Interviewer: The target is a DUF2147 domain-containing protein from a Bacteroidales bacterium.

Target sequence: MNRIYLIFLLLLPYFAYAQQNKADDIVGYYYNIDPFTGDASQIYIYKTNKNKYEGKVCWVDKEEKKKFLNLVFLKDLEFNNGKNEWQNGVVKYPGKNGTYAMTMKFESETRLKVRGYWGVALLGKTVYWHKEKEKRN

Starting nanobody, numbered sequentially along the chain: QVQLAESGGGLVQPGGSLRLSCSASGGTSDIKIMGWYRQAPGKQRELVASIAINKRGVTNYADSVKGRFTISRDNVEKRVYLEMNNLKPEDTAVYYCNAQTWDDDYWGQGTQVTVSS

Predicted starting complex, target first:
């Protein structure tokens, strides 16, 4: 018997719980620190009447960013049960050219891996949102 | 590429204090956010505190540690600290340093914190 398989299994990341999500698990509040600006925001993800999910800004940490409150910047996110992730999200910011494709996958009950893709390149950027129980004031 | 080293864990009594330290080396110029997570036996790893690596230094804390724990950073080096005060048995866990770049995140080996009488 090859011992390499045993050693390889012991090296699997102990963060990677194989929990199968349900589509509505994405609904909730998420705290984000923007890696470019360092600004914090809270995003509310909710289910639409099309059985897809949208995301809107529900709190910001800077007064000048309050103009983005209630902005629905993410649309059309849909659950892929086979991959255990949400896919096909489209991000559009007012006054910005272009759109982003977006996918999301939980790494734990409260840590959401968010990957975005820009322009014609498929190289994505990754940020991690923290799921919170309540809307921030 | 990024390597993280934690220190400062140990055994303390309830109500005690500890200070954790994490230093980053390697390709540290790309680090945007650093923080602390913890994992108790049989539980998922959960956020404790995070801090943006920029002049503003915006922070986030888990509700369970607000008012007791403080995350801070060294202005000279890529190093973050977690000051843990009024420790409770529920704080017993392995504490992990985390660093986030645009492409990836990185984890330290962890340091054990045990709060027991």
């Amino acid at each position: 018997m090859n011992r390499i398989y045993l050693i390889f299994l012991l090296l699997l990341p102990y963060f990677a719980y194989a929990q199968q999500n349900k589509a509505d698990d994405i609904v909730g509040y998420y705290y984000n620190i923007d890696p470019f600006t360092g600004d914090a925001s809270q995003i509310y993800i909710y289910k639409t009447n099309k059985n897809k999910y949208e995301g809107k800004v529900c709190w910001v940490d800077k007064e000048e960013k309050k103009k983005f409150l209630n902005l629905v910047f993410l649309k059309d996110l849909e659950f892929n049960n086979g991959k255990n992730e949400w896919q096909n999200g489209v991000v559009k910011y007012p006054g910005k050219n272009g759109t982003y494709a977006m996918t999301m996958k939980f790494e734990s009950e409260t840590r959401l891996k968010v990957r975005g893709y820009w322009g014609v390149a498929l190289l994505g950027k990754t940020v991690y949102w923290h799921k919170e129980k309540e809307k921030r004031n | 590429q990024v390597q993280l080293a934690e220190s400062g864990g140990g055994l303390v009594q309830p109500g005690g204090s500890l200070r954790l330290s994490c230093s980053a080396s390697g390709g540290t110029s790309d680090i945007k956010i650093m923080g602390w997570y913890r994992q108790a036996p049989g539980k998922q790893r959960e956020l404790v505190a995070s801090i943006a690596i920029n002049k503003r230094g915006v922070t986030n804390y888990a509700d369970s540690v607000k008012g007791r724990f403080t995350i801070s950073r060294d202005n000279v080096e890529k190093r973050v600290y977690l000051e843990m005060n009024n420790l409770k048995p529920e704080d017993t866990a392995v504490y992990y340093c985390n660093a986030q770049t645009w492409d990836d995140d990185y984890w330290g080996q962890g340091t054990q914190v045990t709060v027991s009488s």

Designer: Every structure and every effect on binding here comes from computation, not experiment.

Interviewer: Assume V58T and N98M are introduced. Is binding predicted to drop?

Designer: Yes, sharply, so the starting design remains the baseline. The binder's Val58, in CDR2, only grazes the target around Tyr31 and Ile33, and its Asn98, in CDR3, grazes target Arg111. The variant has no reliable docked position, and those faint contacts don't reveal which replacement is responsible.

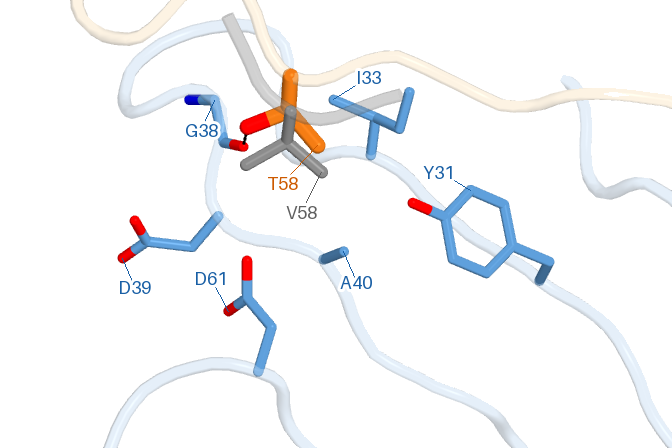
V58T near target Tyr31, Ile33 and Asp61, with the old side chain gray, the new one orange and target residues blue. Throughout, dashed lines are the polar contacts of just the one model drawn; the text goes by what most predictions agree on, which may be fewer bonds.

Interviewer: Do I53L and W102T loosen the binder's hold?

Designer: No, the predicted hold becomes firmer, and this is the new baseline. Neither side chain at CDR2 position 53 makes steady contact. In CDR3, Thr102 keeps tryptophan's packing against target Pro35 and Phe36 and its backbone hydrogen bond with Thr126, but no longer touches Lys125.

The binder's Asp103 now forms a salt bridge with that lysine, while its Asn98 and Asp105 gain hydrogen bonds to target Arg111 and Tyr128, respectively. Framework Gln44 loses its packing on target Tyr17. A smaller residue may let CDR3 settle better, though neither replacement can take sole credit.

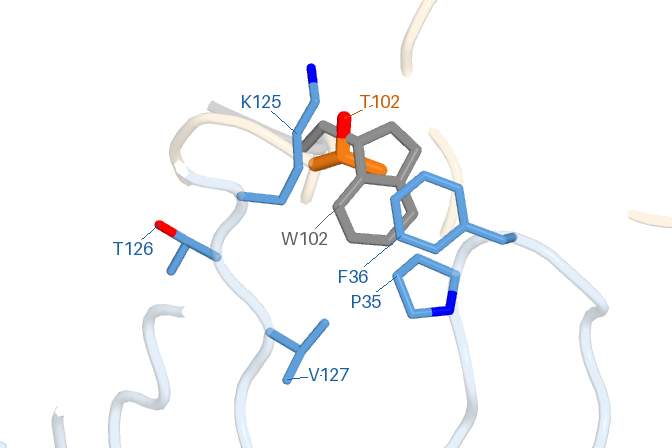
W102T beside target Pro35, Phe36, Lys125 and Thr126.

Interviewer: Is the variant with V58A and D105E worse at binding than the baseline?

Designer: Yes, it's predicted to be far worse. In this baseline, the binder's Val58 packs against target Ile33, which the shorter alanine hardly reaches. Glu105 keeps aspartate's salt bridge with target Arg111 but loses the hydrogen bond to Tyr128. Despite some new packing elsewhere, the binder also loses the links from Arg56 to target Asp39, Asn98 to Arg111, and Gln100 to Tyr128. Preserving a charge needn't preserve the geometry around it.

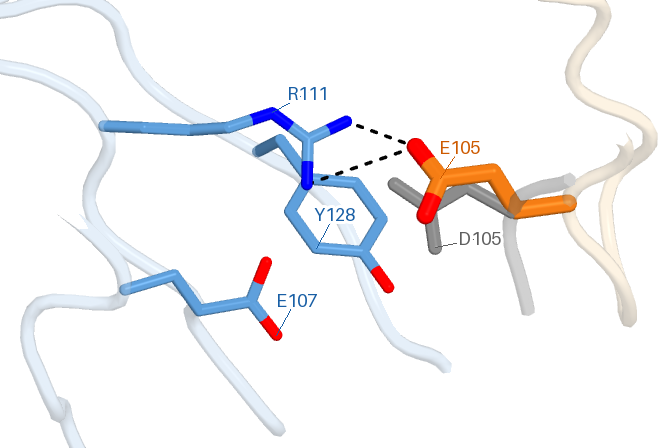
D105E beside target Glu107, Arg111 and Tyr128.

Interviewer: Suppose CDR3 takes D103V and D104N. Does predicted binding fall?

Designer: No, it rises, and both join the baseline. Val103 gives up the salt bridge with target Lys125 and just brushes Thr126. Binder position 104 only skims target Tyr128, before and after. The contacts don't explain the gain, though shedding negative charge from a run of aspartates might ease repulsion within the loop.

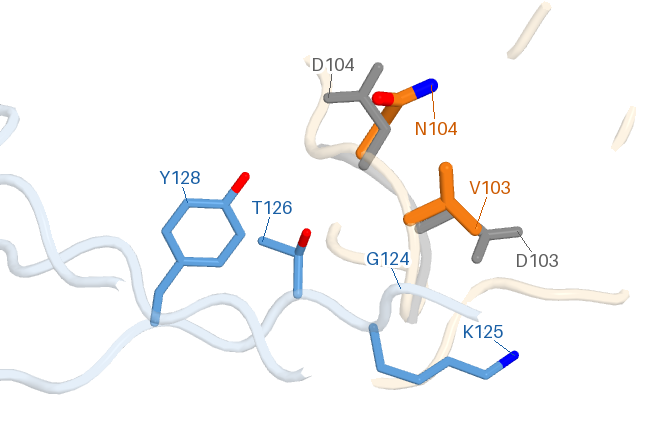
D103V and D104N near target Lys125, Thr126 and Tyr128.

Interviewer: Do R56H and Q100L reduce the hold on the target?

Designer: Yes, the predicted hold is greatly reduced, with no dependable binding mode. CDR2's Arg56 forms salt bridges with target Asp39 and Asp61 and lies against Lys62, despite their like charges. Histidine is shorter and mostly neutral. CDR3's Gln100 rests on target Tyr128, and leucine changes its shape and polarity. Either could be the problem.

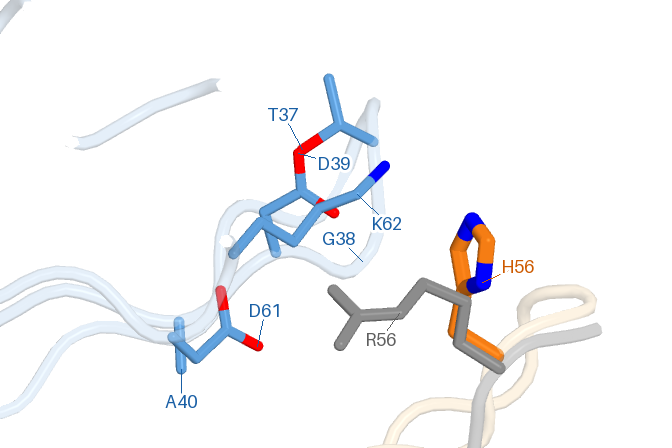
R56H laid onto the earlier design's pose, near target Asp39, Asp61 and Lys62.

Interviewer: Is a variant with T102N and D105I a poorer binder than the baseline?

Designer: Yes, far poorer in the prediction, and it can't be placed with confidence. Asparagine puts a polar amide where the binder's Thr102 meets the nonpolar rings of target Pro35 and Phe36. Isoleucine can supply neither Asp105's salt bridge to target Arg111 nor its hydrogen bond to Tyr128.

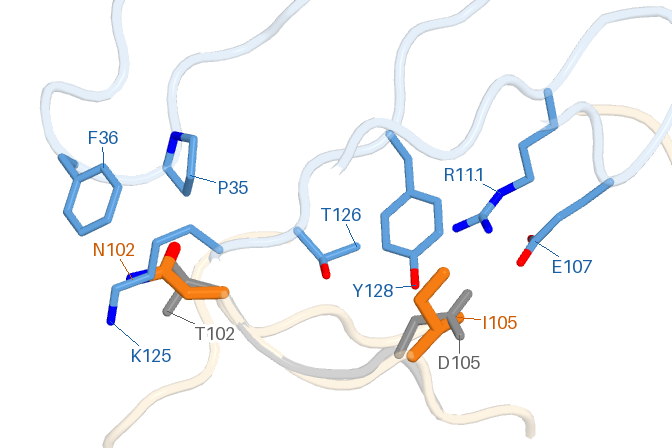
D105I and T102N laid onto the earlier design's pose, near target Pro35, Phe36, Arg111 and Tyr128.

Interviewer: Assume N54I and T59S go into CDR2. Is binding expected to drop?

Designer: Yes, steeply, and the docking becomes uncertain. The binder's Asn54 hydrogen-bonds to the backbone of target Thr37, which an isoleucine side chain cannot do. Its Thr59 bonds to target Tyr31 through its own backbone, so serine could in principle do likewise. The two effects can't be separated.

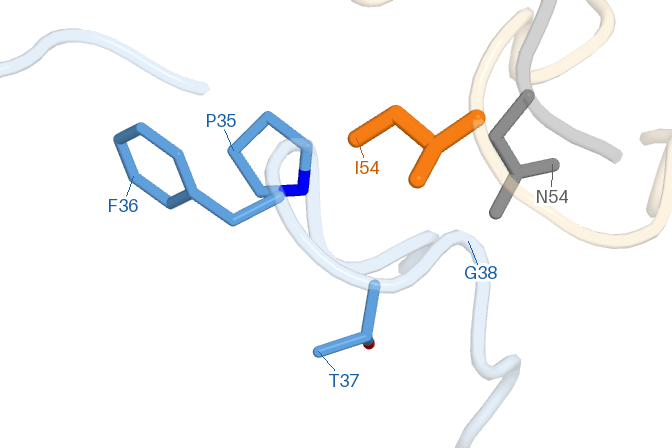
N54I near target Phe36, Thr37 and Gly38.

Interviewer: Do T102Q and D105S weaken the binder's grip?

Designer: Yes, the modelled grip is much weaker, with no convincing arrangement. Glutamine is longer and more polar than the threonine resting on target Pro35 and Phe36. Serine can hydrogen-bond, but has no charge to pair with target Arg111.

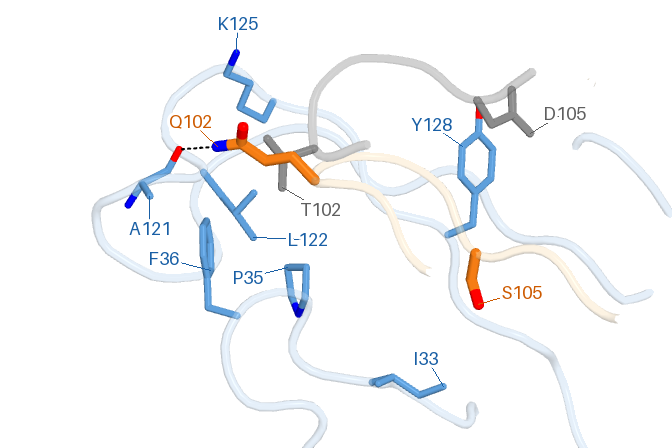
T102Q and D105S with target Pro35, Phe36, Lys125 and Tyr128.

Interviewer: Is the variant with D105P alone worse than the baseline?

Designer: Yes, it's predicted to bind far worse, and no trustworthy complex emerges. Proline removes the carboxylate that engages target Arg111 and Tyr128, and also constrains the CDR3 backbone, so the cost may come from chemistry, loop shape or both.

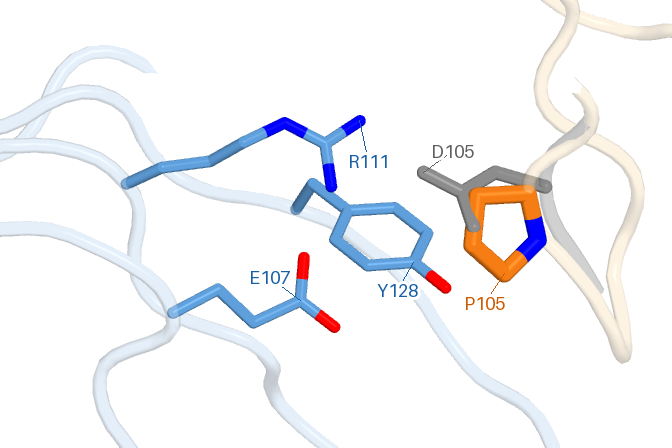
D105P laid onto the earlier design's pose, beside target Glu107, Arg111 and Tyr128.

Interviewer: Suppose V103Y is introduced. Does predicted binding decline?

Designer: Yes, drastically, leaving no reliable placement. The binder's Val103 scarcely meets target Thr126, so lost contact doesn't explain it. A bulky ring may crowd the interface or reshape CDR3.

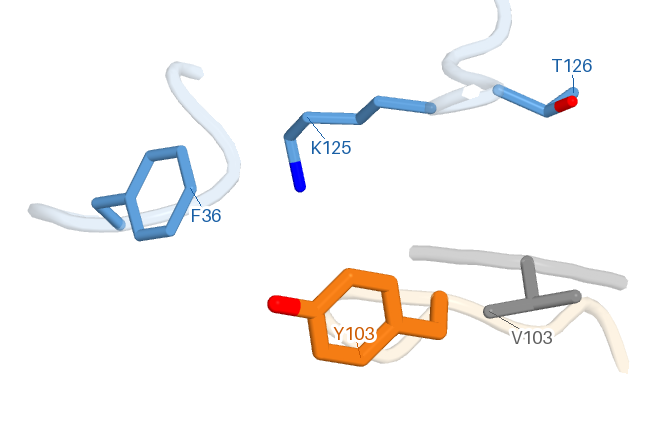
V103Y near target Phe36, Lys125 and Thr126.

Interviewer: Does R56E reduce how well the binder holds on?

Designer: Yes, the computed hold is greatly reduced, and the binder's position becomes uncertain. Glutamate might complement target Lys62, but it would also face Asp39 and Asp61, arginine's former partners. Repulsion from that acidic pair is the likely explanation.

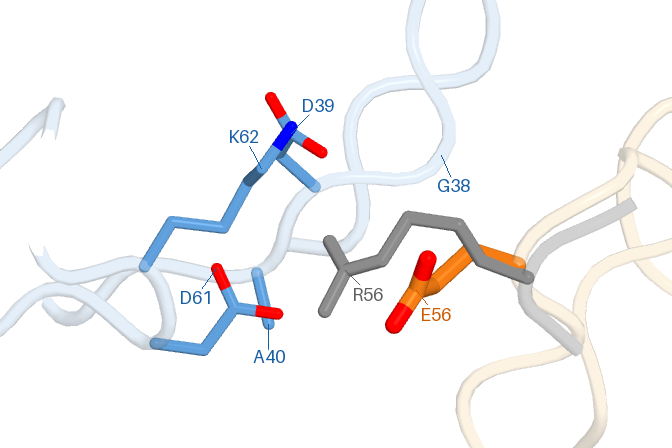
R56E laid onto the earlier design's pose, near target Asp39, Asp61 and Lys62.

Interviewer: Is the T102S variant worse at binding than the baseline?

Designer: Yes, far worse by prediction, with no credible docking. Serine keeps the hydroxyl and could still make the backbone bond with target Thr126. All it lacks is threonine's methyl group, which may pack against target Pro35 and Phe36 or steady the loop through its branching.

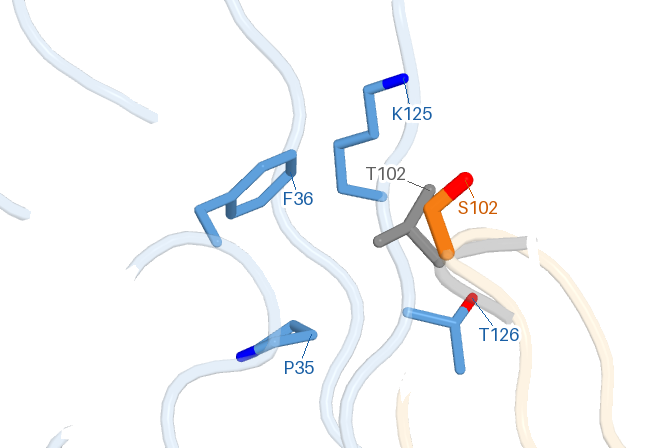
T102S laid onto the earlier design's pose, beside target Pro35, Phe36 and Thr126.

Interviewer: Assume N54S and R56K are made together. Is binding predicted to drop?

Designer: No, it's predicted to stay about level, and the baseline is kept. Ser54 loses the hydrogen bond to target Thr37. Lys56 still lies against target Lys62 but loses the salt bridges with Asp39 and Asp61. Those bonds therefore look dispensable here, which tempers any explanation resting on them alone. A positive charge near the acidic pair may be enough.

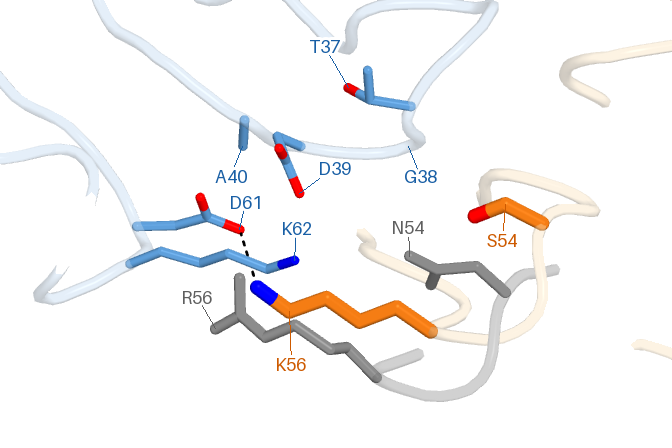
R56K and N54S near target Thr37, Asp39, Asp61 and Lys62.

Interviewer: Do T102N and D105P loosen the hold?

Designer: Yes, the expected hold is much looser, again without a dependable complex. Proline alone already does this, removing the binder's aspartate from target Arg111 and Tyr128. Asparagine beside target Pro35 and Phe36 offers no rescue, and its own effect stays hidden.

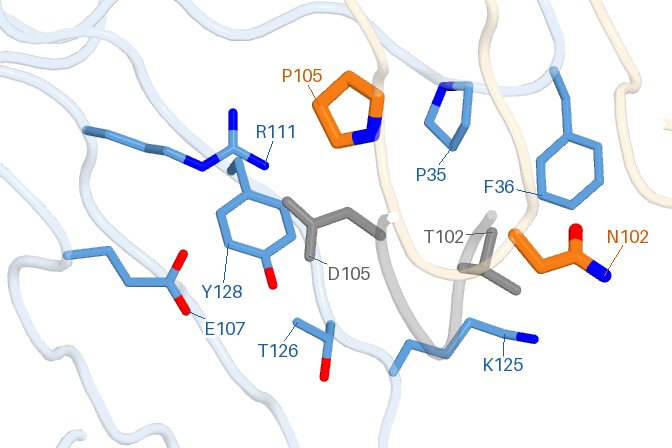
T102N and D105P with target Pro35, Phe36, Arg111 and Tyr128.

Interviewer: Does the variant with N54G and T102W bind worse than the baseline?

Designer: Yes, it's predicted to be far worse. Gly54 loses the bond to target Thr37 and may make CDR2 more flexible. Trp102 keeps threonine's contacts and adds target Lys125 and Val127, yet the binder's Asp105 loses its hydrogen bond to target Tyr128. That bond appears in round two when tryptophan leaves, hinting that the large ring disturbs CDR3, though both rounds include another replacement.

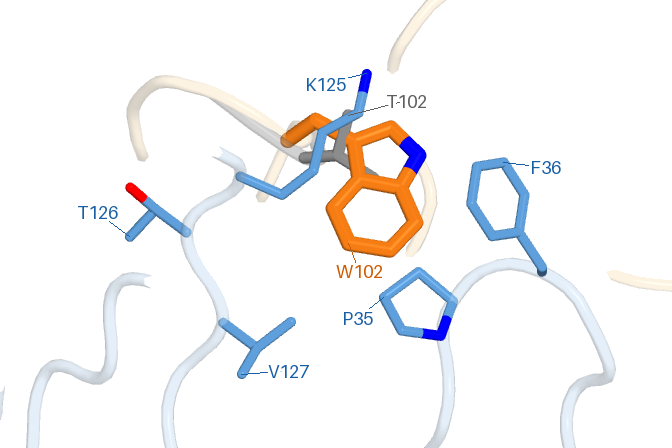
T102W beside target Pro35, Phe36, Lys125 and Val127.

Interviewer: Suppose we introduce N54Q and T59D. Is binding expected to fall?

Designer: Yes, heavily, and the docking is unreliable. Glutamine keeps the amide but may overshoot target Thr37. Aspartate adds a charge where the binder's backbone meets target Tyr31. Either might unsettle CDR2.

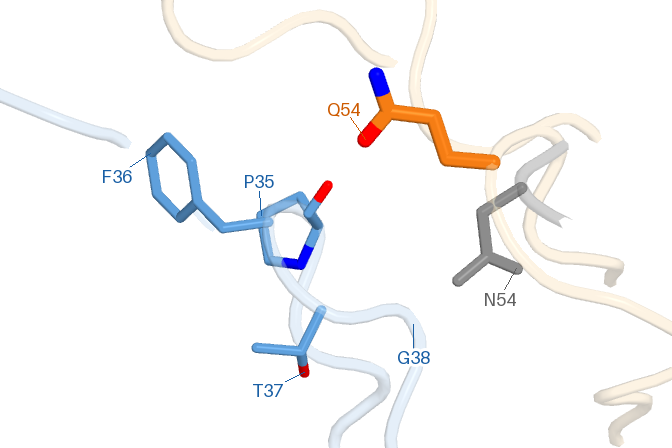
N54Q laid onto the earlier design's pose, near target Phe36, Thr37 and Gly38.

Interviewer: Do G57P and V103D reduce the binder's hold?

Designer: Yes, the predicted hold is greatly reduced, with no well-supported arrangement. CDR2's Gly57 has no lasting target contact, but glycine permits backbone angles that proline forbids. Aspartate at binder position 103, near target Lys125 and Thr126, docks in earlier baselines, so I suspect the proline, without being able to isolate it.

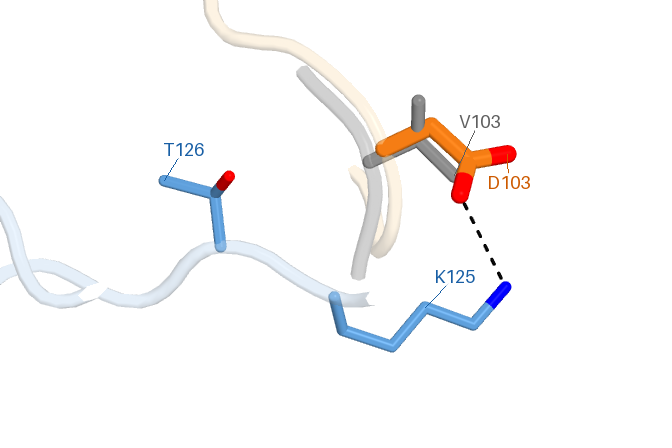
V103D near target Lys125 and Thr126.

Interviewer: Is the S50L variant worse at binding than the baseline?

Designer: No, it's predicted to be better, and it becomes the baseline. CDR2's Ser50 hardly reaches target Ile33, whereas leucine packs against both Ile33 and His130. The binder's framework Tyr37 also gains packing and a hydrogen bond with target His130, although its Val58 loses packing on target Ile33. The larger nonpolar side chain probably fills a gap over these strand residues.

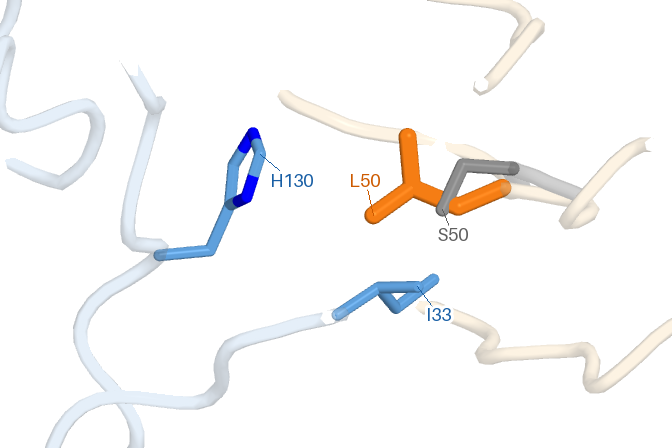
S50L beside target Ile33 and His130.

Interviewer: Which design is best overall?

Designer: That one, carrying S50L, I53L, W102T, D103V and D104N. It has a confidently modelled interface and is predicted to bind far better than the start.

Final sequence: QVQLAESGGGLVQPGGSLRLSCSASGGTSDIKIMGWYRQAPGKQRELVALIALNKRGVTNYADSVKGRFTISRDNVEKRVYLEMNNLKPEDTAVYYCNAQTTVNDYWGQGTQVTVSS

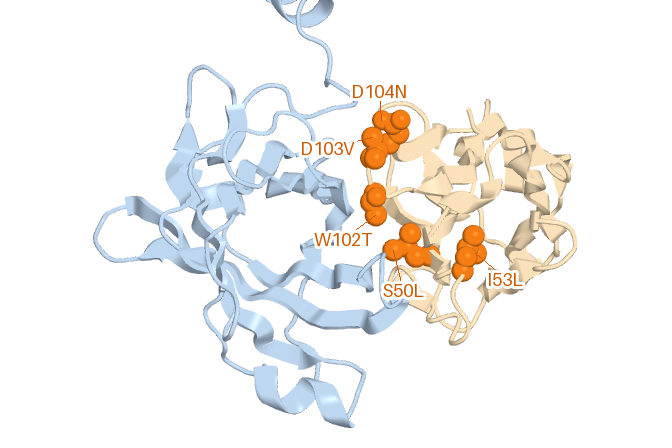
The whole final complex, with the target pale blue, the binder pale orange and side chains that differ from the start as orange spheres.

Interviewer: What does this target want from a binder?

Designer: The predictions favor leucine at binder position 50, covering target Ile33 and His130, and a compact, branched threonine at 102, against Pro35 and Phe36. They favor aspartate at 105, engaging target Arg111 and Tyr128, and a positive side chain at 56, near Asp39 and Asp61. Binder Tyr37 and Asn98 also hydrogen-bond to target Arg111, and Gln100 rests on Tyr128. Asparagine suits binder position 54, with serine tolerated alongside Lys56, and valine and asparagine together suit 103 and 104.

The clearest things to avoid in the binder are glutamate at 56, serine at 102, tyrosine at 103 and proline at 105. The paired replacements also suggest caution at 57 through 59, where light or absent side-chain contact may still leave little freedom to change.